How does a protein take hold of a patch that mixes a large aromatic ring and small nonpolar groups with an amide and an acid? It has to cover the oily parts while leaving the polar ones with partners or water. That is the problem a nanobody faces on glycine cleavage system protein H from Nocardia thailandica. All the structures and binding effects here are computed predictions, not laboratory measurements.

Target: MPADLQYTKDHLWVRTEPQGSVTIGITDYGQQLLGDIVELVLPSIGAPVQAGSTGFEVSAVAGYRSFDAPVDGAVAETNPEAFRSPGAVDESPYDTWLLRVEPWCPLTGLLGAAEYQALVEADSRV

Starting nanobody: EVQLVESGGGLVQAGGSLRLSCVASGIPFSPNAVAWYRQPPGNERDWVATIFPSIPYYADSVKGRFTVSRDNAKNTLYLQMNSLEPEDTATYYCWDFENRIWGQGTLVTVSS

The two are predicted to dock like this:
Amino acid sequence: MPADLQYTKDHLWVRTEPQGSVTIGITDYGQQLLGDIVELVLPSIGAPVQAGSTGFEVSAVAGYRSFDAPVDGAVAETNPEAFRSPGAVDESPYDTWLLRVEPWCPLTGLLGAAEYQALVEADSRV
Amino acid sequence: EVQLVESGGGLVQAGGSLRLSCVASGIPFSPNAVAWYRQPPGNERDWVATIFPSIPYYADSVKGRFTVSRDNAKNTLYLQMNSLEPEDTATYYCWDFENRIWGQGTLVTVSS
Repeated sequence: MPADLQYTKDHLWVRTEPQGSVTIGITDYGQQLLGDIVELVLPSIGAPVQAGSTGFEVSAVAGYRSFDAPVDGAVAETNPEAFRSPGAVDESPYDTWLLRVEPWCPLTGLLGAAEYQALVEADSRV
Repeated sequence: EVQLVESGGGLVQAGGSLRLSCVASGIPFSPNAVAWYRQPPGNERDWVATIFPSIPYYADSVKGRFTVSRDNAKNTLYLQMNSLEPEDTATYYCWDFENRIWGQGTLVTVSS
């Protein structure tokens, strides 16, 4: 997993862009847990997202999964390539961003790469 | 302690106008994102409009009819509601994203 990203316990990656916007996608481990992704249900551009409330939904073969937004803000962009070809999330999760948010609050409670790697290793033990 | 107080609600005929105010006390609104939500009778709260810091955002259902604004010197958020329709009937709440606090609400009733 990229060392320069931040992560959530719900398996999202978060990148703060130089201009202050926040780019969000699903981690490799997160897409593995979902299986084949069929559809992304992304919020409308201009709509608010609230940290800790549903930000977007994913339809996979096993069913629907809701992902909480990691940040409060306005949806600035959604990725049309991911919407048209959701399988790109399975193939290249760290290159396949889903939405960009203009944040209204400081980001808090995110994990660094080392912390997230430890979470993944603990969860995947058999 | 932050306290938000809405006012300006009332009974108005369809096609009419109202202006809502939300006054914050305890801390300044600026530079926070602040919003109006509304709760129609028997329904969940719906987002109406946000302003941050000076850029307004609107739900599709109110675009062109409602205007959100703020006066930082008075620590006040406003919602100008024009061309009101019966479906705009709701309790209107203000919300501060940084402090995660709601006001008590002000009732707007639009009669046909």

Residues are numbered sequentially along each chain, without an antibody numbering scheme. Substitutions are always in the binder, and each is compared with the working design, the best so far.

At the outset, binder Ala33, Thr50, Phe52, Tyr57 and Phe97 surround target Trp104. Binder Trp47 rests on target Pro48, binder Tyr37 hydrogen-bonds to target Gln50, and binder Arg100 forms a salt bridge with target Asp72.

Pro28, in the binder's CDR1 loop, has no lasting contact with the target. Does Pro28Ser weaken or strengthen the predicted association?

Result: It does neither appreciably, and Pro28 stays. The variant cannot be placed on the target with confidence, so there are no contacts to interpret.

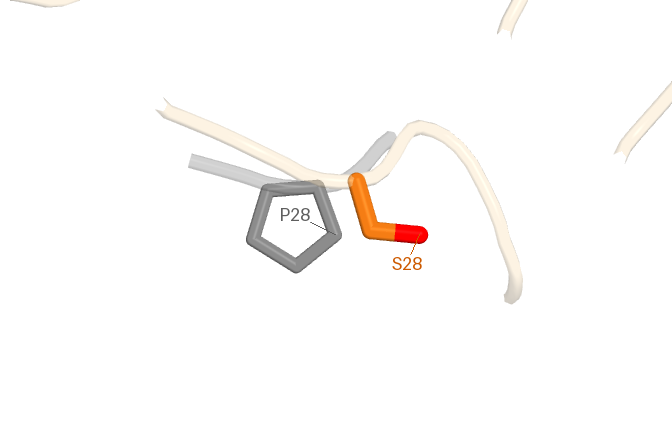
Pro28Ser, with the old side chain gray and the new one orange; target residues, blue in these close-ups, are too distant to appear here. Dashes in these pictures mark polar contacts in a single prediction; the text counts only contacts that most of the models share.

Trp95, in the binder's CDR3, just grazes target Gln50. Would Trp95Gly be worth keeping?

Result: No, predicted binding declines, and no reliable pose emerges. Removing so large a ring may deprive the loop of support.

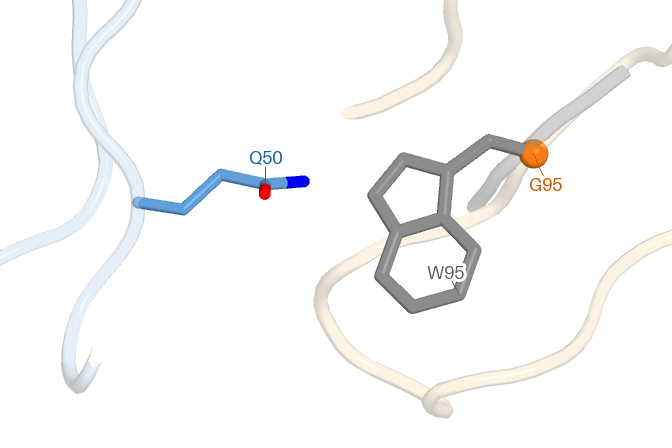
Trp95Gly near target Gln50, with the variant laid onto the earlier pose.

Arginine offers a long, charged replacement for the same lightly touching ring. Does Trp95Arg leave the target bound more firmly?

Result: No, less firmly in the prediction, again with an uncertain pose. Together, the two variants suggest that the ring matters more than its slight contact implies.

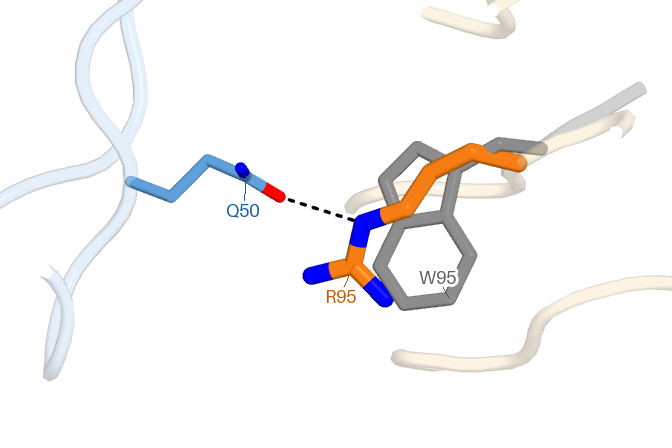
Trp95Arg near target Gln50.

Phe52, in the binder's CDR2, lies against target Trp104. Is Phe52Ile a gain or a loss?

Result: A predicted loss, with no trustworthy pose. Isoleucine is also hydrophobic, but its branched shape may meet a tryptophan less well than a flat ring does.

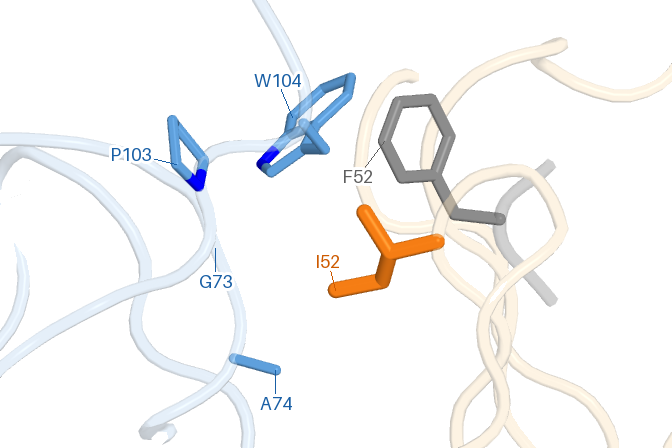
Phe52Ile with target Gly73, Ala74, Pro103 and Trp104.

Tyr57, also in CDR2, touches target Ala74 and Trp104. What does Tyr57His do to the bound state?

Result: The modelled bound state is destabilised. The pose is too doubtful to show why.

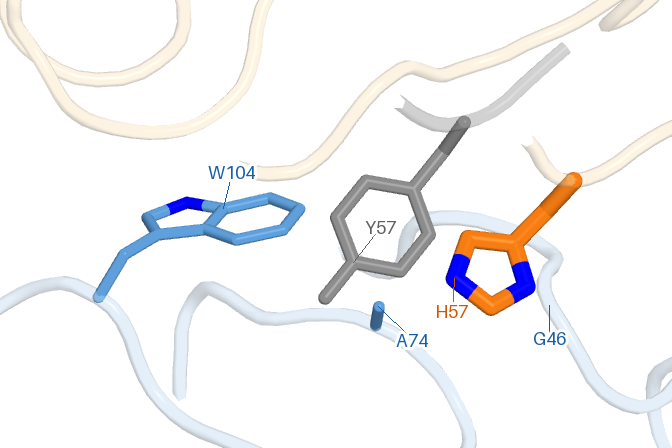
Tyr57His with target Gly46, Ala74 and Trp104.

Phe52Trp enlarges the binder ring that meets target Trp104. How does it affect recognition?

Result: Predicted recognition suffers, and the binder's placement is unresolved. Being aromatic seems insufficient here, and size may matter too.

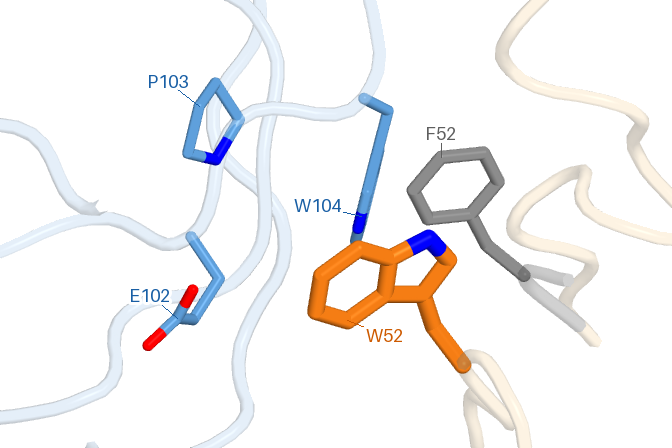
Phe52Trp with target Glu102, Pro103 and Trp104.

Binder Thr50, in CDR2, also sits against target Trp104. Does Thr50Pro weaken or strengthen the association?

Result: It greatly strengthens the predicted association and enters the working design. Binder Pro50 touches both Pro48 and Trp104 of the target, and its rigid, nonpolar ring probably suits them better than a side chain bearing a hydroxyl.

The neighbours adjust too. Binder Trp47, Tyr57 and Phe97 gain contacts with target Ala47, Gly46 and Pro48, respectively. Binder Tyr37 loses its hydrogen bond, Tyr57 leaves target Trp104, and Phe97 leaves target Asp72.

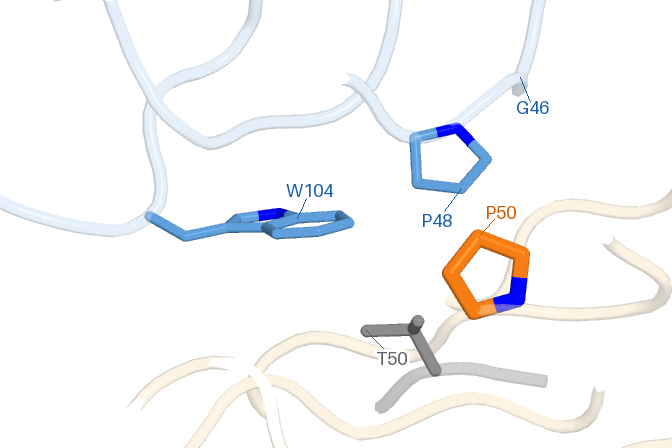
Thr50Pro with target Gly46, Pro48 and Trp104.

Binder Tyr57 now rests on target Gly46 and Ala74. Would Tyr57Trp be worth adopting?

Result: No, computed binding declines. The larger ring keeps both contacts and also reaches target Glu102 and Trp104, so the contacts do not explain the loss.

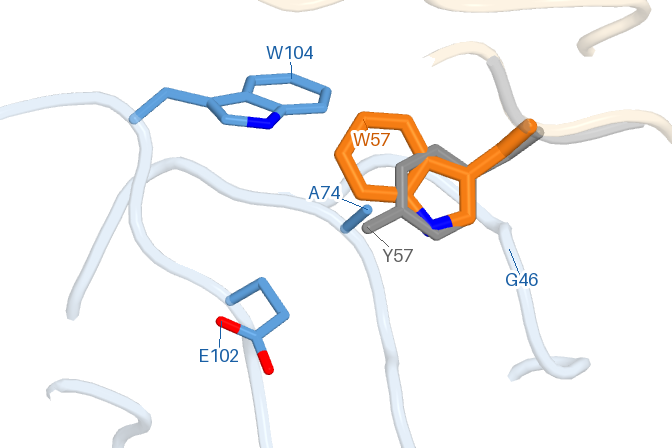
Tyr57Trp with target Gly46, Ala74, Glu102 and Trp104.

Next door in CDR2, Tyr58 only brushes target Ile45. Does Tyr58Val give a firmer hold?

Result: No, the predicted hold is about as firm, and Tyr58 stays. Valine makes no steady contact. The three contacts lost with Thr50Pro return without evident benefit, suggesting that they contribute little here.

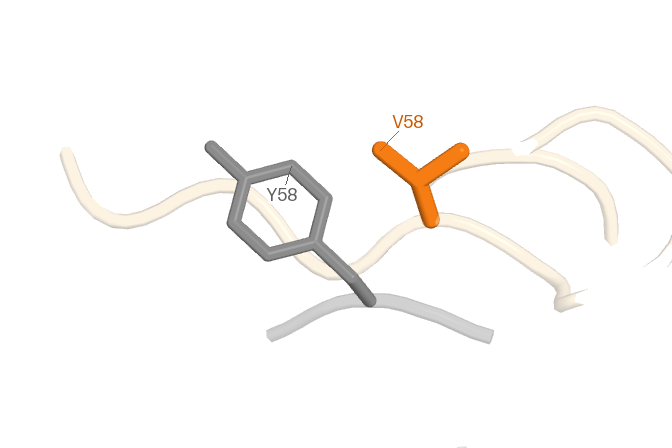
Tyr58Val, with no target residue near enough to draw.

Ile55, in the binder's CDR2, makes no persistent contact with the target. Is Ile55Lys a gain or a loss?

Result: A predicted gain, and it joins Thr50Pro in the working design. Lys55 forms a salt bridge with target Glu102, while binder Tyr57 hydrogen-bonds to that same acid and regains target Trp104. The benefit probably comes from giving a negative charge a positive partner, perhaps helped by the neighbouring adjustments.

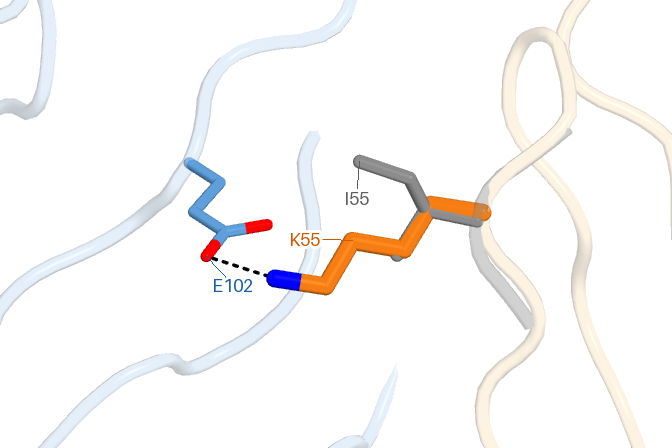
Ile55Lys with target Glu102.

Binder Phe52 still leans on target Trp104. What does the small, polar replacement Phe52Ser do to the bound state?

Result: The bound state is predicted to be less stable. Serine still touches target Trp104, but binder Tyr57 no longer does. With isoleucine, tryptophan and serine all faring worse, phenylalanine's particular size and shape appear to suit this spot.

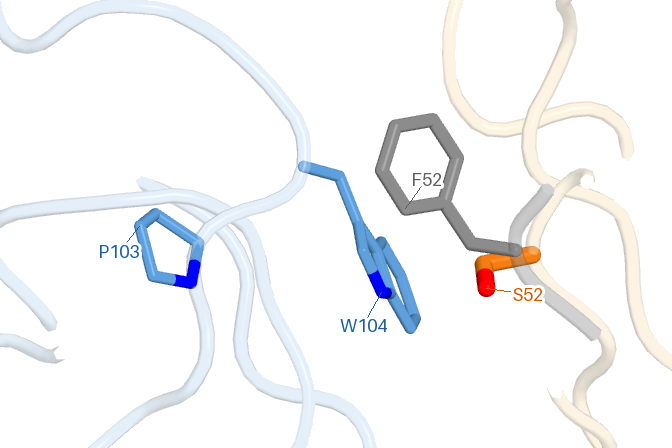
Phe52Ser with target Pro103 and Trp104.

Arg100, in the binder's CDR3, lies along target Gln50 and pairs with target Asp72. How does Arg100Gln affect recognition?

Result: Predicted recognition suffers badly. Glutamine holds no steady contact, the binder shifts, and its Trp95 loses touch with target Gln50. Arginine's reach and positive charge probably anchor this side of the interface.

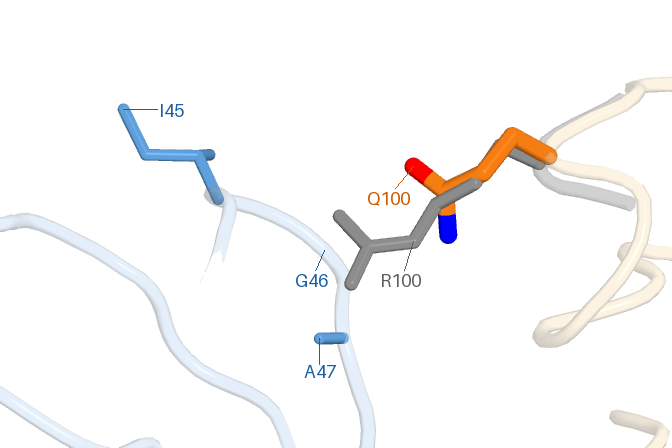
Arg100Gln with target Ile45, Gly46 and Ala47, the old binder laid onto the new pose.

Binder Tyr57 now touches target Gly46, Ala74 and Trp104 and hydrogen-bonds to target Glu102. Does Tyr57Asn weaken or strengthen the association?

Result: Neither, as predicted binding barely moves, and Tyr57 stays. Asparagine keeps only the contact with target Gly46. The contacts leave unexplained why giving up the rest costs so little.

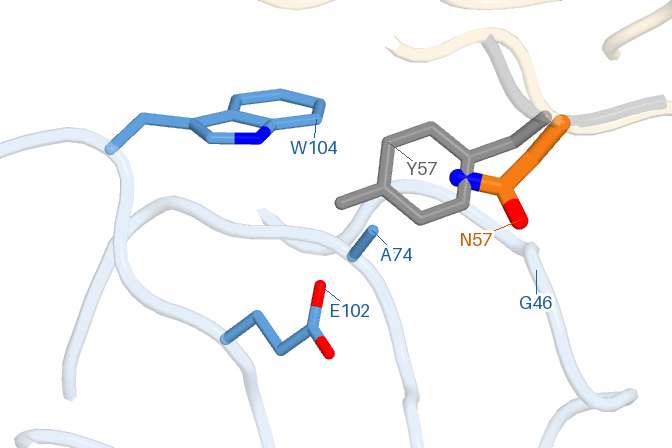
Tyr57Asn with target Gly46, Ala74, Glu102 and Trp104.

Tyr57Phe keeps the ring but removes the hydroxyl that can bond to target Glu102. Would it be worth keeping?

Result: No, modelled binding declines. Phenylalanine touches only target Gly46 and Ala74, binder Lys55 loses its salt bridge, and binder Arg100 slips off target Gln50. These indirect losses may matter more than the hydrogen bond itself, which asparagine gives up at little cost.

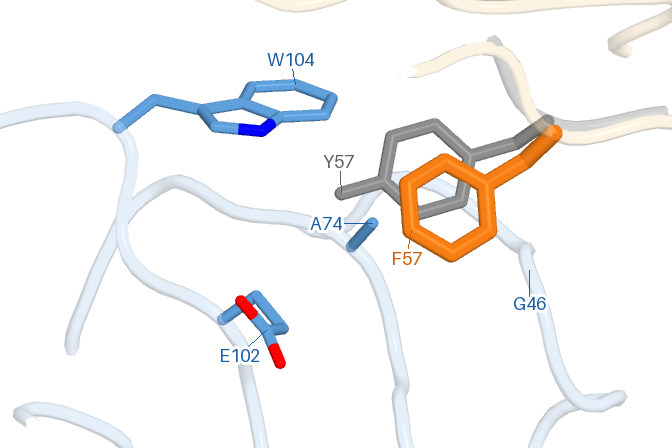
Tyr57Phe with target Gly46, Ala74, Glu102 and Trp104.

With Lys55 present, binder Tyr57 spans target Gly46, Ala74, Glu102 and Trp104. Does Tyr57Trp leave the target bound more firmly in this setting?

Result: Yes, more firmly in the prediction, and it enters the working design. Tryptophan lies against all four residues, just as in its earlier trial. The two backgrounds differ only at binder position 55, so the ring's value appears to depend on that neighbour. Perhaps it sits more comfortably against target Glu102 once lysine balances the charge.

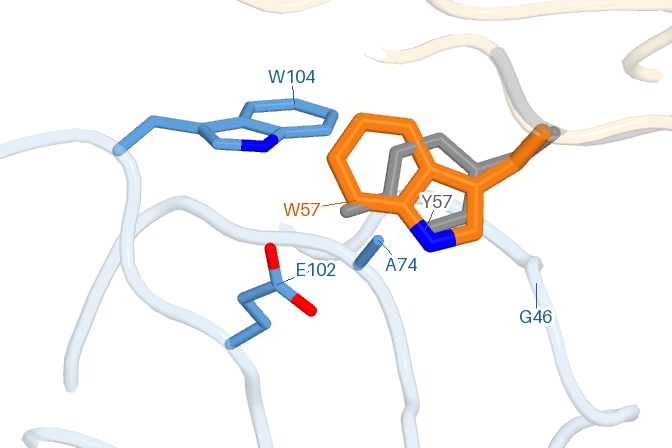
Tyr57Trp in the Lys55 design, with target Gly46, Ala74, Glu102 and Trp104.

Phe97, in the binder's CDR3, nestles against target Pro48, Gln50 and Trp104. Is Phe97Tyr a gain or a loss?

Result: A predicted loss. Tyrosine keeps all three contacts, but binder Arg100 loses a hydrogen bond it had been making to the backbone of target Ala51. The added hydroxyl may disturb a close fit.

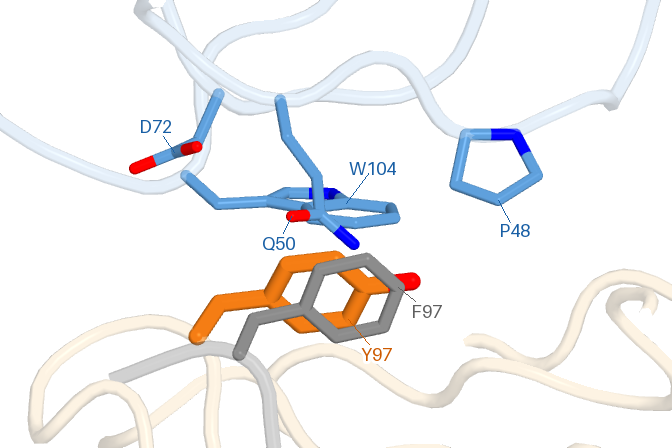
Phe97Tyr with target Pro48, Gln50, Asp72 and Trp104.

Phe97Leu puts a smaller, branched side chain against those same three target residues. What is its impact on the bound state?

Result: The modelled bound state is strongly destabilised. Leucine keeps target Gln50 and Trp104 but trades Pro48 for Asp72, and binder Trp57 comes away from target Trp104. An unadorned aromatic ring seems to fit this space better than either replacement.

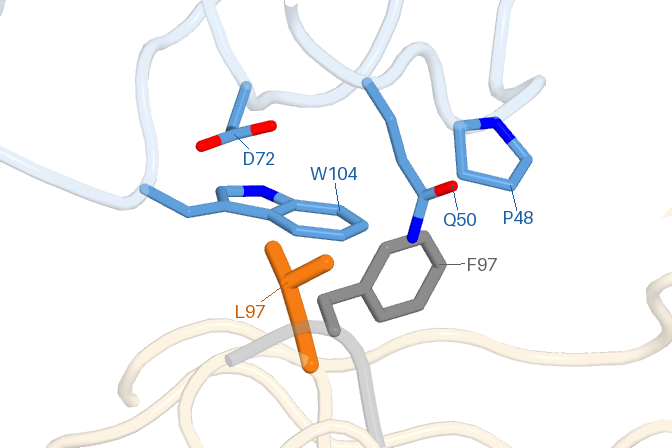
Phe97Leu with target Pro48, Gln50, Asp72 and Trp104.

The best design overall is therefore Thr50Pro + Ile55Lys + Tyr57Trp. It is predicted to bind far better than the starting nanobody, with a confidently modelled interface.

Final nanobody: EVQLVESGGGLVQAGGSLRLSCVASGIPFSPNAVAWYRQPPGNERDWVAPIFPSKPWYADSVKGRFTVSRDNAKNTLYLQMNSLEPEDTATYYCWDFENRIWGQGTLVTVSS

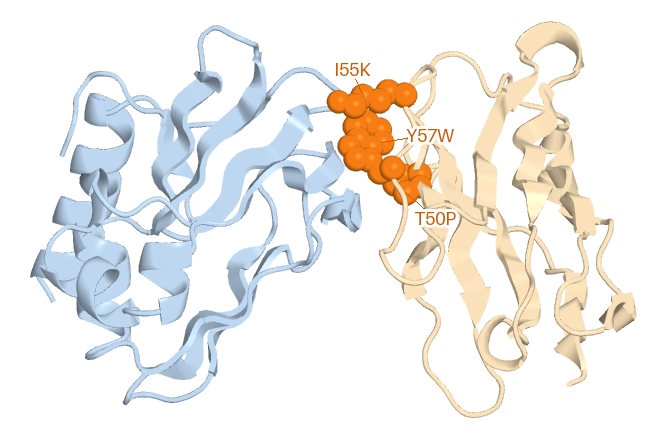
The final complex, with the target pale blue, the binder pale orange and the side chains that differ from the start shown as orange spheres.

For this target, the predictions favor a closely fitted, largely nonpolar cover over its Trp104 and Pro48. Binder Pro50 and Phe97 touch both, while Ala33, Phe52 and Trp57 close around the target's tryptophan and Trp47 lies along its Gly46 to Pro48 stretch. Proline at binder position 50 brings the largest predicted gain, and phenylalanine is preferred at both 52 and 97.

They also favor a positive partner for each flanking acid: binder Arg100 for target Asp72, and binder Lys55 for target Glu102. Binder Trp95 is worth retaining, and in the final model it both touches and hydrogen-bonds to target Gln50. Tryptophan at binder position 57 is favored only with Lys55 beside it.

The changes to avoid, by these predictions, are above all glutamine in place of binder Arg100 and leucine in place of Phe97. Adding a hydroxyl at binder position 97, resizing Phe52, replacing Trp95 with glycine or arginine, and putting histidine or phenylalanine at 57 also fare worse. Extra contacts alone are no assurance of better predicted binding.